The binder covered a partly helical, partly looped surface of ribose 5-phosphate isomerase B from unclassified Candidatus Dependentiae, where acidic and basic side chains lay beside a small nonpolar patch.

Target sequence: MKKIKIAIGADHRGFLLKEFLMKQSREFVRWIDCGAFTEENSNYPVFAHAVCEKILRGEADMGVLLCGTGAGMAMAANRKPGIYAAVAWEGIIARRVRQEDFCNVLVLPADYLDEERVVDVVSEWRCAHLKNSERYALRRAMIDDEKMGE

Starting minibinder, 92 residues: MPQLTYDQLDAFLDRIYDVLLLLFRQARRPNNRRNQRIREALLDQFAALLEEFIALVEANPDKAADYAEVIQDAKEDYAIMRREEAERQRQQ

The two are predicted to dock like this:
Amino acid sequence: MKKIKIAIGADHRGFLLKEFLMKQSREFVRWIDCGAFTEENSNYPVFAHAVCEKILRGEADMGVLLCGTGAGMAMAANRKPGIYAAVAWEGIIARRVRQEDFCNVLVLPADYLDEERVVDVVSEWRCAHLKNSERYALRRAMIDDEKMGE
Amino acid sequence: MPQLTYDQLDAFLDRIYDVLLLLFRQARRPNNRRNQRIREALLDQFAALLEEFIALVEANPDKAADYAEVIQDAKEDYAIMRREEAERQRQQ
């Protein structure tokens, strides 16, 4: 029985929720802390890159990023080929982006989540089954192919 | 035995995930007799739904390989949760 490895990163706005999350679900999850390591003001792209690198090197299976709204983290993460980041603030959204969009980086809007809610959102995402429908696989391939828009 | 689509099988899985989420929430509640009864009922419901899902997948052999990993993962999650519950009950 092998724990899933999740790389986790946050700027100053997500720091406390990151520290809280790393204490949760440890019977199922091995957390890899990519920072921030203090509440001091920080630049979120640093942590987005660190989490994505853990995934791309095979050191983590999936990633979690936290900042104020989540939008900047998702933008930074999605610049990396092989990363499919989505912002989710409700469990059903997190489940569906995993199941349907094969989200491997969950982005959490820390300004709009509390400790109880954030655990539920992460749990729904990490436990979700990837749907095997041909239509979802096609959509992912279209996302990766820059020429589809032409 | 009826043939099911991927969408129908995935919808059944969502029922299992709903119970799994309730179990995660319950694990964070105080360790008392009332909450123990709730956790045990949810564990029984999870096991029953999983057994039913396994039967549905077996009845749809053209799709069965696609659910083998999730079934194994669900069995392992159940085993973990039962071990954690036994530990909680030893602590009262």
């Amino acid at each position: 029985m092998k724990k899933i490895k999740i790389a986790i990163g946050a700027d100053h706005r997500g720091f406390l929720l990151k520290e809280f999350l790393m204490k949760q679900s440890r019977e199922f999850v091995r957390w890899i802390d990519c920072g921030a390591f203090t509440e001091e003001n920080s630049n979120y792209p640093v942590f987005a890159h660190a989490v994505c690198e853990k995934i791309l090197r095979g050191e983590a299976d999936m990633g979690v990023l936290l900042c104020g709204t989540g939008a900047g983290m998702a933008m930074a993460a999605n610049r990396k080929p092989g990363i499919y980041a989505a912002v989710a603030w409700e469990g059903i959204i997190a489940r569906r982006v995993r199941q349907e969009d094969f989200c491997n980086v969950l982005v959490l809007p820390a300004d709009y989540l509390d400790e109880e809610r954030v655990v539920d959102v992460v749990s729904e995402w990490r436990c979700a089954h990837l749907k095997n429908s041909e239509r979802y696989a096609l959509r992912r391939a279209m996302i990766d192919d820059e020429k589809m828009g032409e | 035995m009826p043939q099911l689509t991927y969408d129908q099988l995935d919808a059944f899985l969502d029922r299992i995930y709903d119970v799994l989420l309730l179990l995660f929430r319950q694990a964070r509640r105080p360790n008392n007799r009332r909450n123990q009864r709730i956790r045990e009922a949810l564990l029984d419901q999870f096991a029953a739904l999983l057994e039913e899902f396994i039967a549905l997948v077996e009845a749809n052999p053209d799709k069965a390989a696609d659910y083998a990993e999730v079934i194994q993962d669900a069995k392992e999650d159940y085993a973990i949760m039962r071990r954690e519950e036994a530990e909680r009950q030893r602590q009262q």

Every structure and binding outcome described here came from computation, and none from experiment.

Binder helix 1 supplied most of the starting interface. Its D7, D14 and D18 met target arginines, its Y17, L20 and F24 gathered around target C127, and its R25 and R28 paired with target D120. Helix 3 reached the target loops bearing F28, H129 and N132. This design was the first reference, and mutations were carried forward only when a mutant scored above the reference of the time.

## Mutant 1

L21R+R28N+M81F scored far below the reference. Binder L21 had rested against target D120 and E124, R28 had formed a salt bridge with target D120, and M81 had only grazed target F28. The mutant could not be placed reliably, so its contacts were unknown. Arginine looked compatible with the acidic surroundings of position 21, but losing the charge at 28 may have outweighed any benefit.

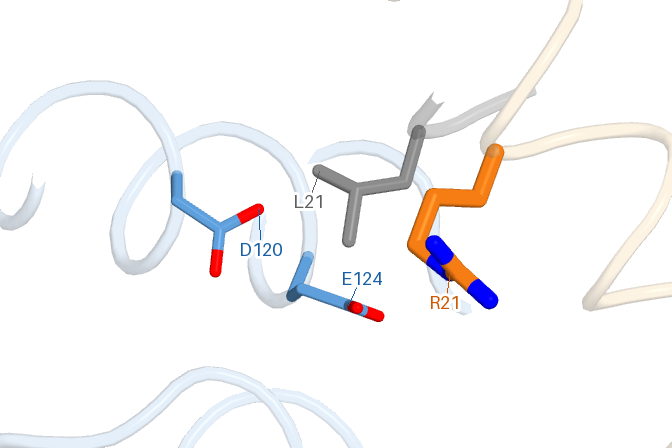
L21R near target D120 and E124, with the old side chain in gray, the new in orange and target residues in blue. Each close-up shows one of several predicted models, with close polar atoms joined by dashes; the text follows the consensus of the predictions, so the two can differ.

## Mutant 2

Predicted affinity fell sharply with Y6E+F24R+D77F. Binder F24 had packed against target F28, S123 and C127, D77 had also touched target F28, and Y6 had brushed target N132. No dependable complex emerged. Putting a charge into a largely nonpolar contact was a plausible cause, though the mutations were not separated.

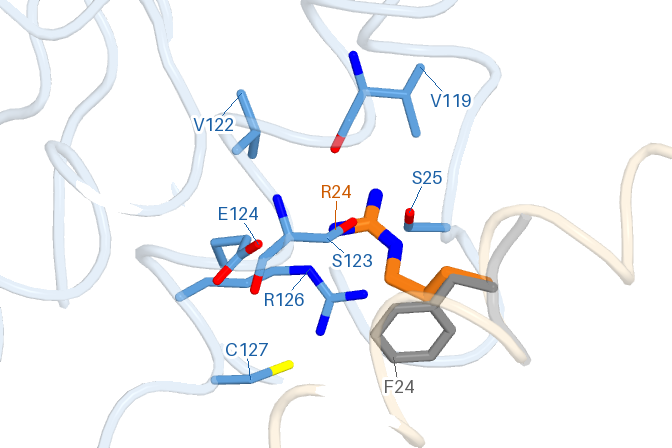
F24R overlaid on the earlier pose, near target V119, S123, R126 and C127.

## Mutant 3

D14Q+D18Y+R83I was predicted to weaken binding greatly. Both binder aspartates had formed salt bridges with target R95, whereas R83 had scarcely reached target M1. Glutamine and tyrosine can make hydrogen bonds but carry no charge, which may explain why no convincing binding mode remained.

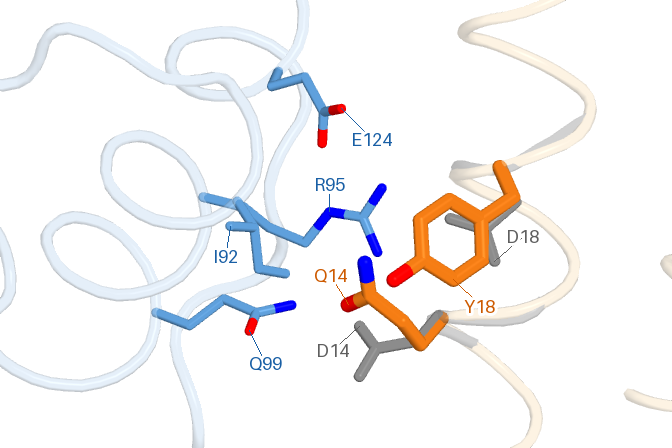
D14Q+D18Y overlaid on the earlier pose, with target I92, R95, Q99 and E124.

## Mutant 4

For L20R+A68E, predicted affinity was much lower. Binder L20 had lain against target C127, while A68 had made no lasting contact. With the mutant's placement uncertain, the damage could have come from the lost nonpolar packing, the new charge in helix 3, or both.

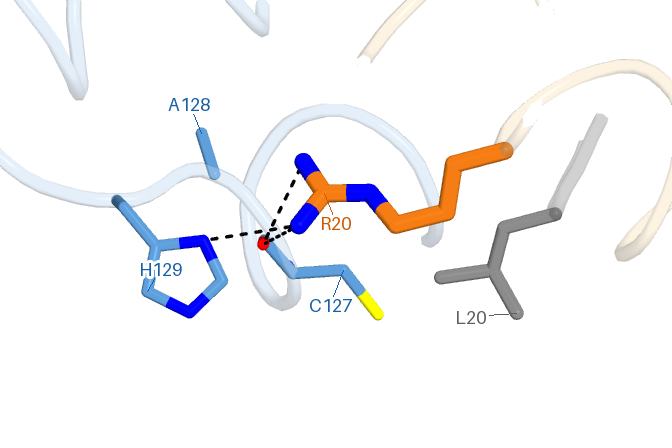
L20R beside target C127, A128 and H129.

## Mutant 5

The combination D10N+L13Y+R83A scored well below the reference. Binder D10 had leaned on target K131, and L13 on target H129. Removing an acid beside a lysine while enlarging a neighboring side chain may have spoiled the fit along this loop, but there was no trustworthy structure to confirm it.

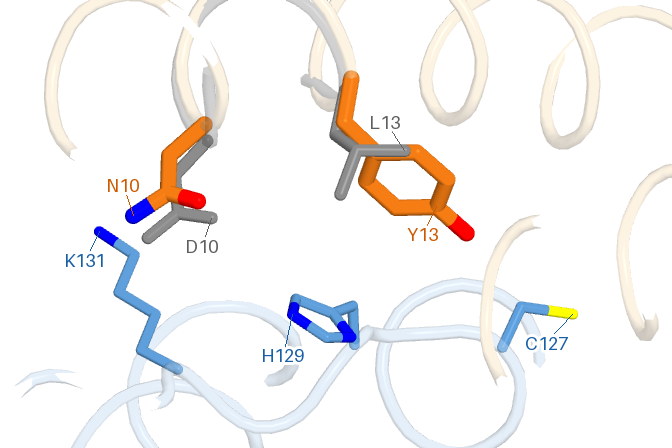
D10N+L13Y superimposed on the earlier pose, with target C127, H129 and K131.

## Mutant 6

With Y6T+D14N+R28A, predicted affinity fell steeply. The mutations removed the charges through which binder D14 had paired with target R95, and binder R28 with target D120. The mutant's orientation was unresolved, perhaps because helix 1 had lost electrostatic anchors at widely separated points.

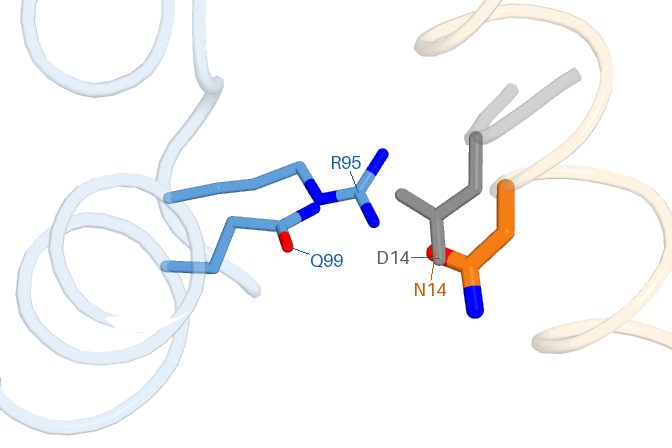
D14N near target R95 and Q99.

## Mutant 7

D10Y+Y67H+M81L gave a far lower predicted affinity. Binder D10 and Y67 had contacted the same target loop, at K131 and H129 respectively. A bulky ring in place of the acid and a smaller ring at 67 might each have disturbed that arrangement, although the new contacts could not be established.

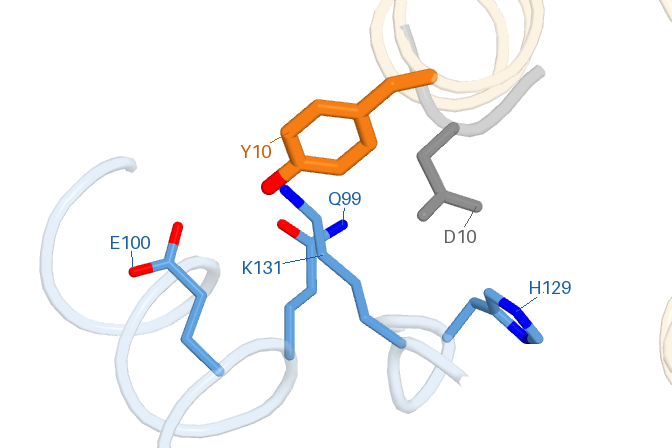
D10Y laid onto the earlier pose, among target Q99, E100, H129 and K131.

## Mutant 8

F24N+R25Q+D77E was predicted to weaken binding severely. The binder gave up both the ring that had covered target F28 and C127 and the charge at 25 that had paired with target D120. It also lengthened the acid beside target F28. No reliable model resulted, leaving each mutation's share unclear.

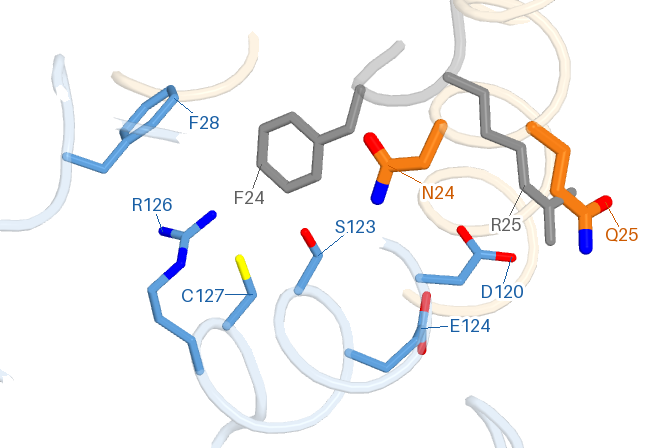
F24N+R25Q with target F28, D120, S123 and C127.

## Mutant 9

Predicted affinity was much lower for M1G+I16T+R25Q. Of these binder positions, only R25 had steadily engaged the target, through its salt bridge to D120. That made it the natural suspect for the poorly defined complex, although a polar threonine at 16 could also have unsettled the binder's own fold.

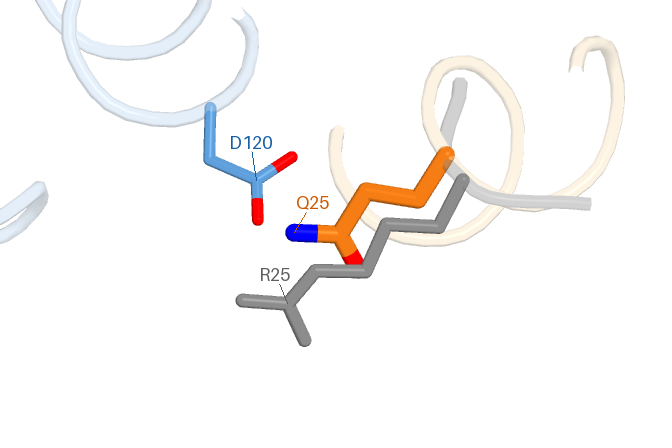
R25Q overlaid on the earlier pose, beside target D120.

## Mutant 10

Y17F+D66E left predicted affinity about level and was not kept. Binder F17 still packed against target C127, A128 and H129, but lost tyrosine's hydrogen bonds to the target backbone and its contact with target R95. E66 stayed against target N132 without the former hydrogen bond. This suggested that the ring at 17 mattered more than its hydroxyl.

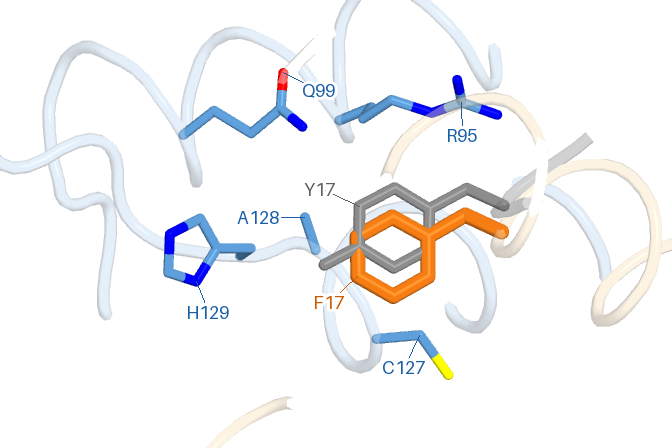
Y17F among target R95, Q99, C127, A128 and H129.

## Mutant 11

Predicted affinity rose with L20R+F24N+A55E, which became the reference. Binder R20 traded packing on target C127 for a salt bridge with target E124, N24 only skimmed target S123, and E55 made no steady contact. Elsewhere, D7 gained a hydrogen bond to target S133, and D14 switched its salt bridge from target R95 to K131. Y17 and R25 lost packing against target A128 and D120 respectively.

L20R and F24N had each appeared in a mutant that scored far lower. Since they sat one helical turn apart, shrinking residue 24 may have given the arginine room, but the accompanying mutations also differed.

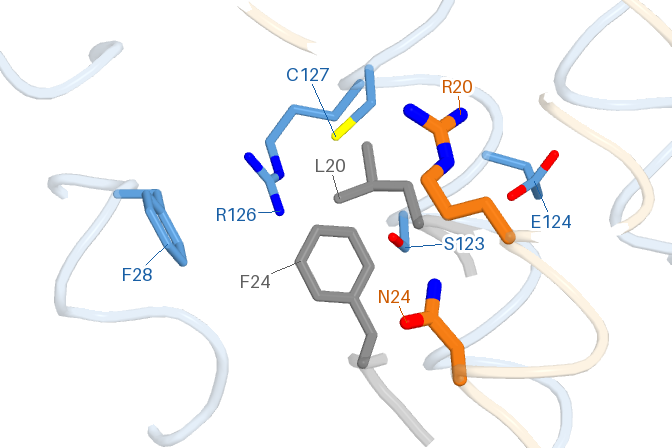
L20R+F24N with target F28, S123, E124, R126 and C127.

## Mutant 12

L22A+A74M scored above the reference and replaced it. Neither binder position, in helices 1 and 3, held a steady target contact before or after. However, Y17 recovered its packing on target A128 and its hydrogen bond to the backbone of target C127, while R20 settled against that cysteine. Altered packing within the binder may have reseated helix 1.

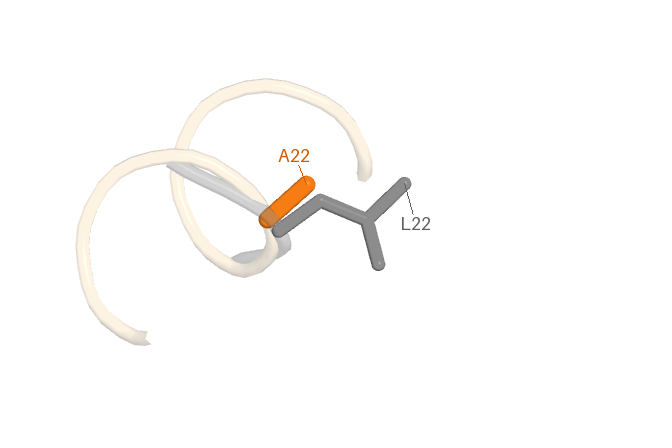
L22A, with no target residue close enough to draw.

## Mutant 13

With Y17W+R20M+V70T, predicted affinity fell a long way. Binder Y17 and V70 had both pressed against target H129, and R20 had paired with target E124. The mutant had no credible docked arrangement. Tryptophan may have been too large for a site that accepted tyrosine and phenylalanine, though the lost charge at 20 and added polarity at 70 were also candidates.

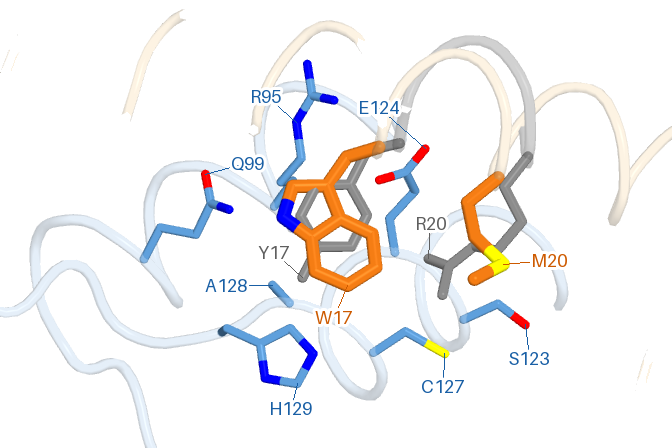
Y17W+R20M near target R95, E124, C127 and H129.

## Mutant 14

D14E+E76I was predicted to weaken binding. The longer binder E14 kept the hydrogen bond to target Q99 but paired with target R95 instead of K131. I76 hardly reached target M1, where glutamate had packed. Y17 also lost its hydrogen bond to the backbone of target C127, and R20 its packing there. Even with charge conserved at 14, extra length may have shifted the helix.

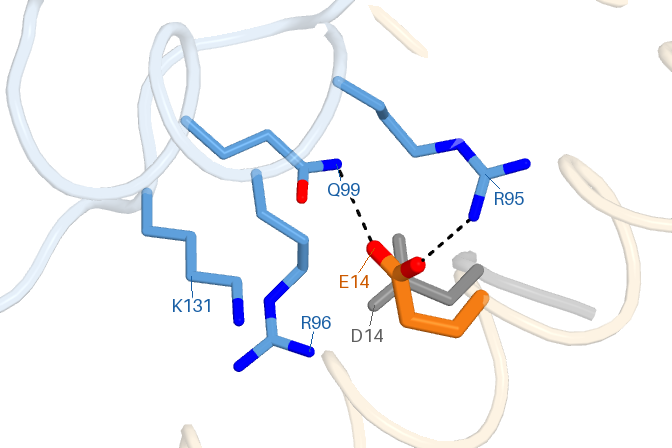
D14E with target R95, R96, Q99 and K131.

## Mutant 15

Predicted affinity was higher for A59N+M81F+Q89R, and all three mutations were carried forward. None of these positions in binder helices 2 and 3 steadily touched the target in either design. Y17 gained packing on target C127, and R20 gained a hydrogen bond to target S123 while approaching the like charge of target R126. The effect was presumably indirect, and the contacts did not reveal which mutation caused it.

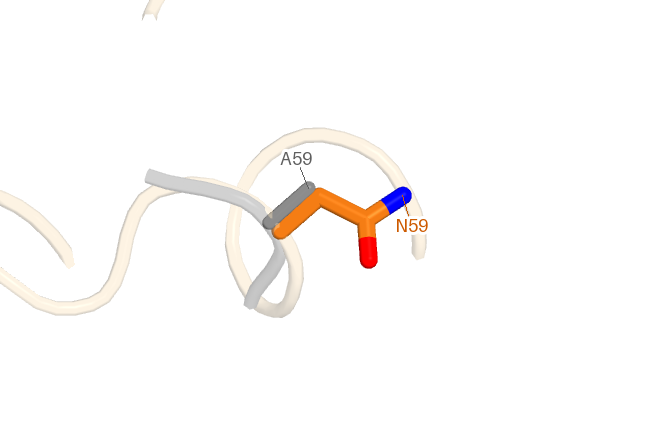
A59N, with no target residue within drawing distance.

## Mutant 16

A48Q+D77F+I80L scored about the same as the reference, which stayed in place. Binder L80 lay against target F28 as isoleucine had, while positions 48 and 77 had no stable target contact before or after. Either branched nonpolar side chain apparently suited the target's aromatic ring.

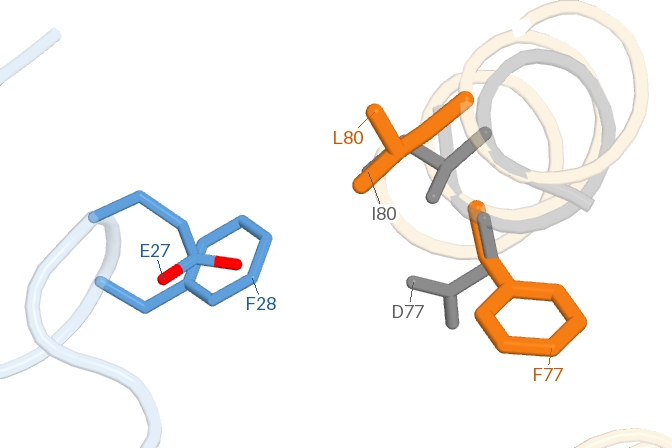
D77F+I80L near target E27 and F28.

## Mutant 17

For Y17N+L21I+R25D, predicted affinity was far lower. Binder Y17 had packed against target R95, C127, A128 and H129, L21 against target D120 and E124, and R25 had paired with target D120. The new interface could not be modelled with confidence. Asparagine probably could not fill the ring's space, and aspartate at 25 would be expected to repel its predecessor's partner.

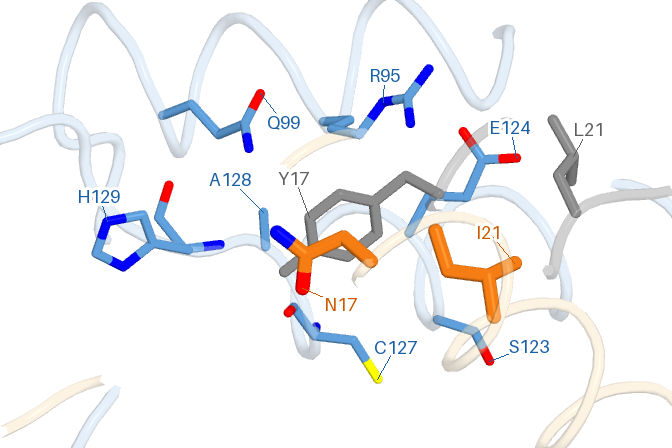
Y17N+L21I among target R95, E124, C127, A128 and H129.

## The resulting design

Mutant 15 was the best overall, scoring far above the starting design with a confidently predicted interface. It carried L20R+L22A+F24N+A55E+A59N+A74M+M81F+Q89R.

Final sequence: MPQLTYDQLDAFLDRIYDVRLALNRQARRPNNRRNQRIREALLDQFAALLEEFIELVENNPDKAADYAEVIQDMKEDYAIFRREEAERRRQQ

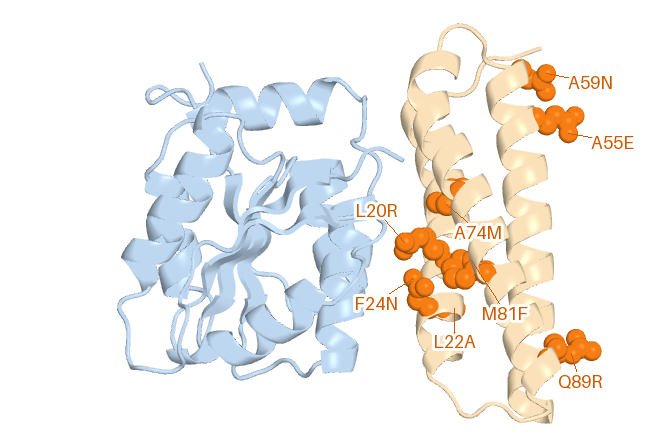
The whole final complex, with the target in pale blue, the binder in pale orange and side chains that differ from the start as orange spheres.

## What the predictions favored

The predictions favored a helix with an aromatic center and charges matched to the target on either side. At binder position 17, tyrosine or phenylalanine suited the target stretch from C127 to H129. Binder L13, Y67 and V70 added packing around target H129, L21 lay against target D120 and E124, and isoleucine or leucine at 80 covered target F28.

Binder aspartates faced the target's basic residues: D7 met target R135, D10 and D14 met target K131, and D18 met target R95. Binder arginines faced the acidic ones: R20 paired with target E124, R25 and R28 with target D120, and R28 and R29 with target E116. R20 was favored only in designs that also had the smaller N24, and some predicted gains came from mutations outside the interface.

Because mutations always came in groups, the cautions remained inferences. The predictions disfavored mutants that neutralized the binder's acids at 10, 14 or 18, lengthened the acid at 14, removed the positive charge at 25 or 28, or replaced the ring at 17 with a much larger or a small polar side chain.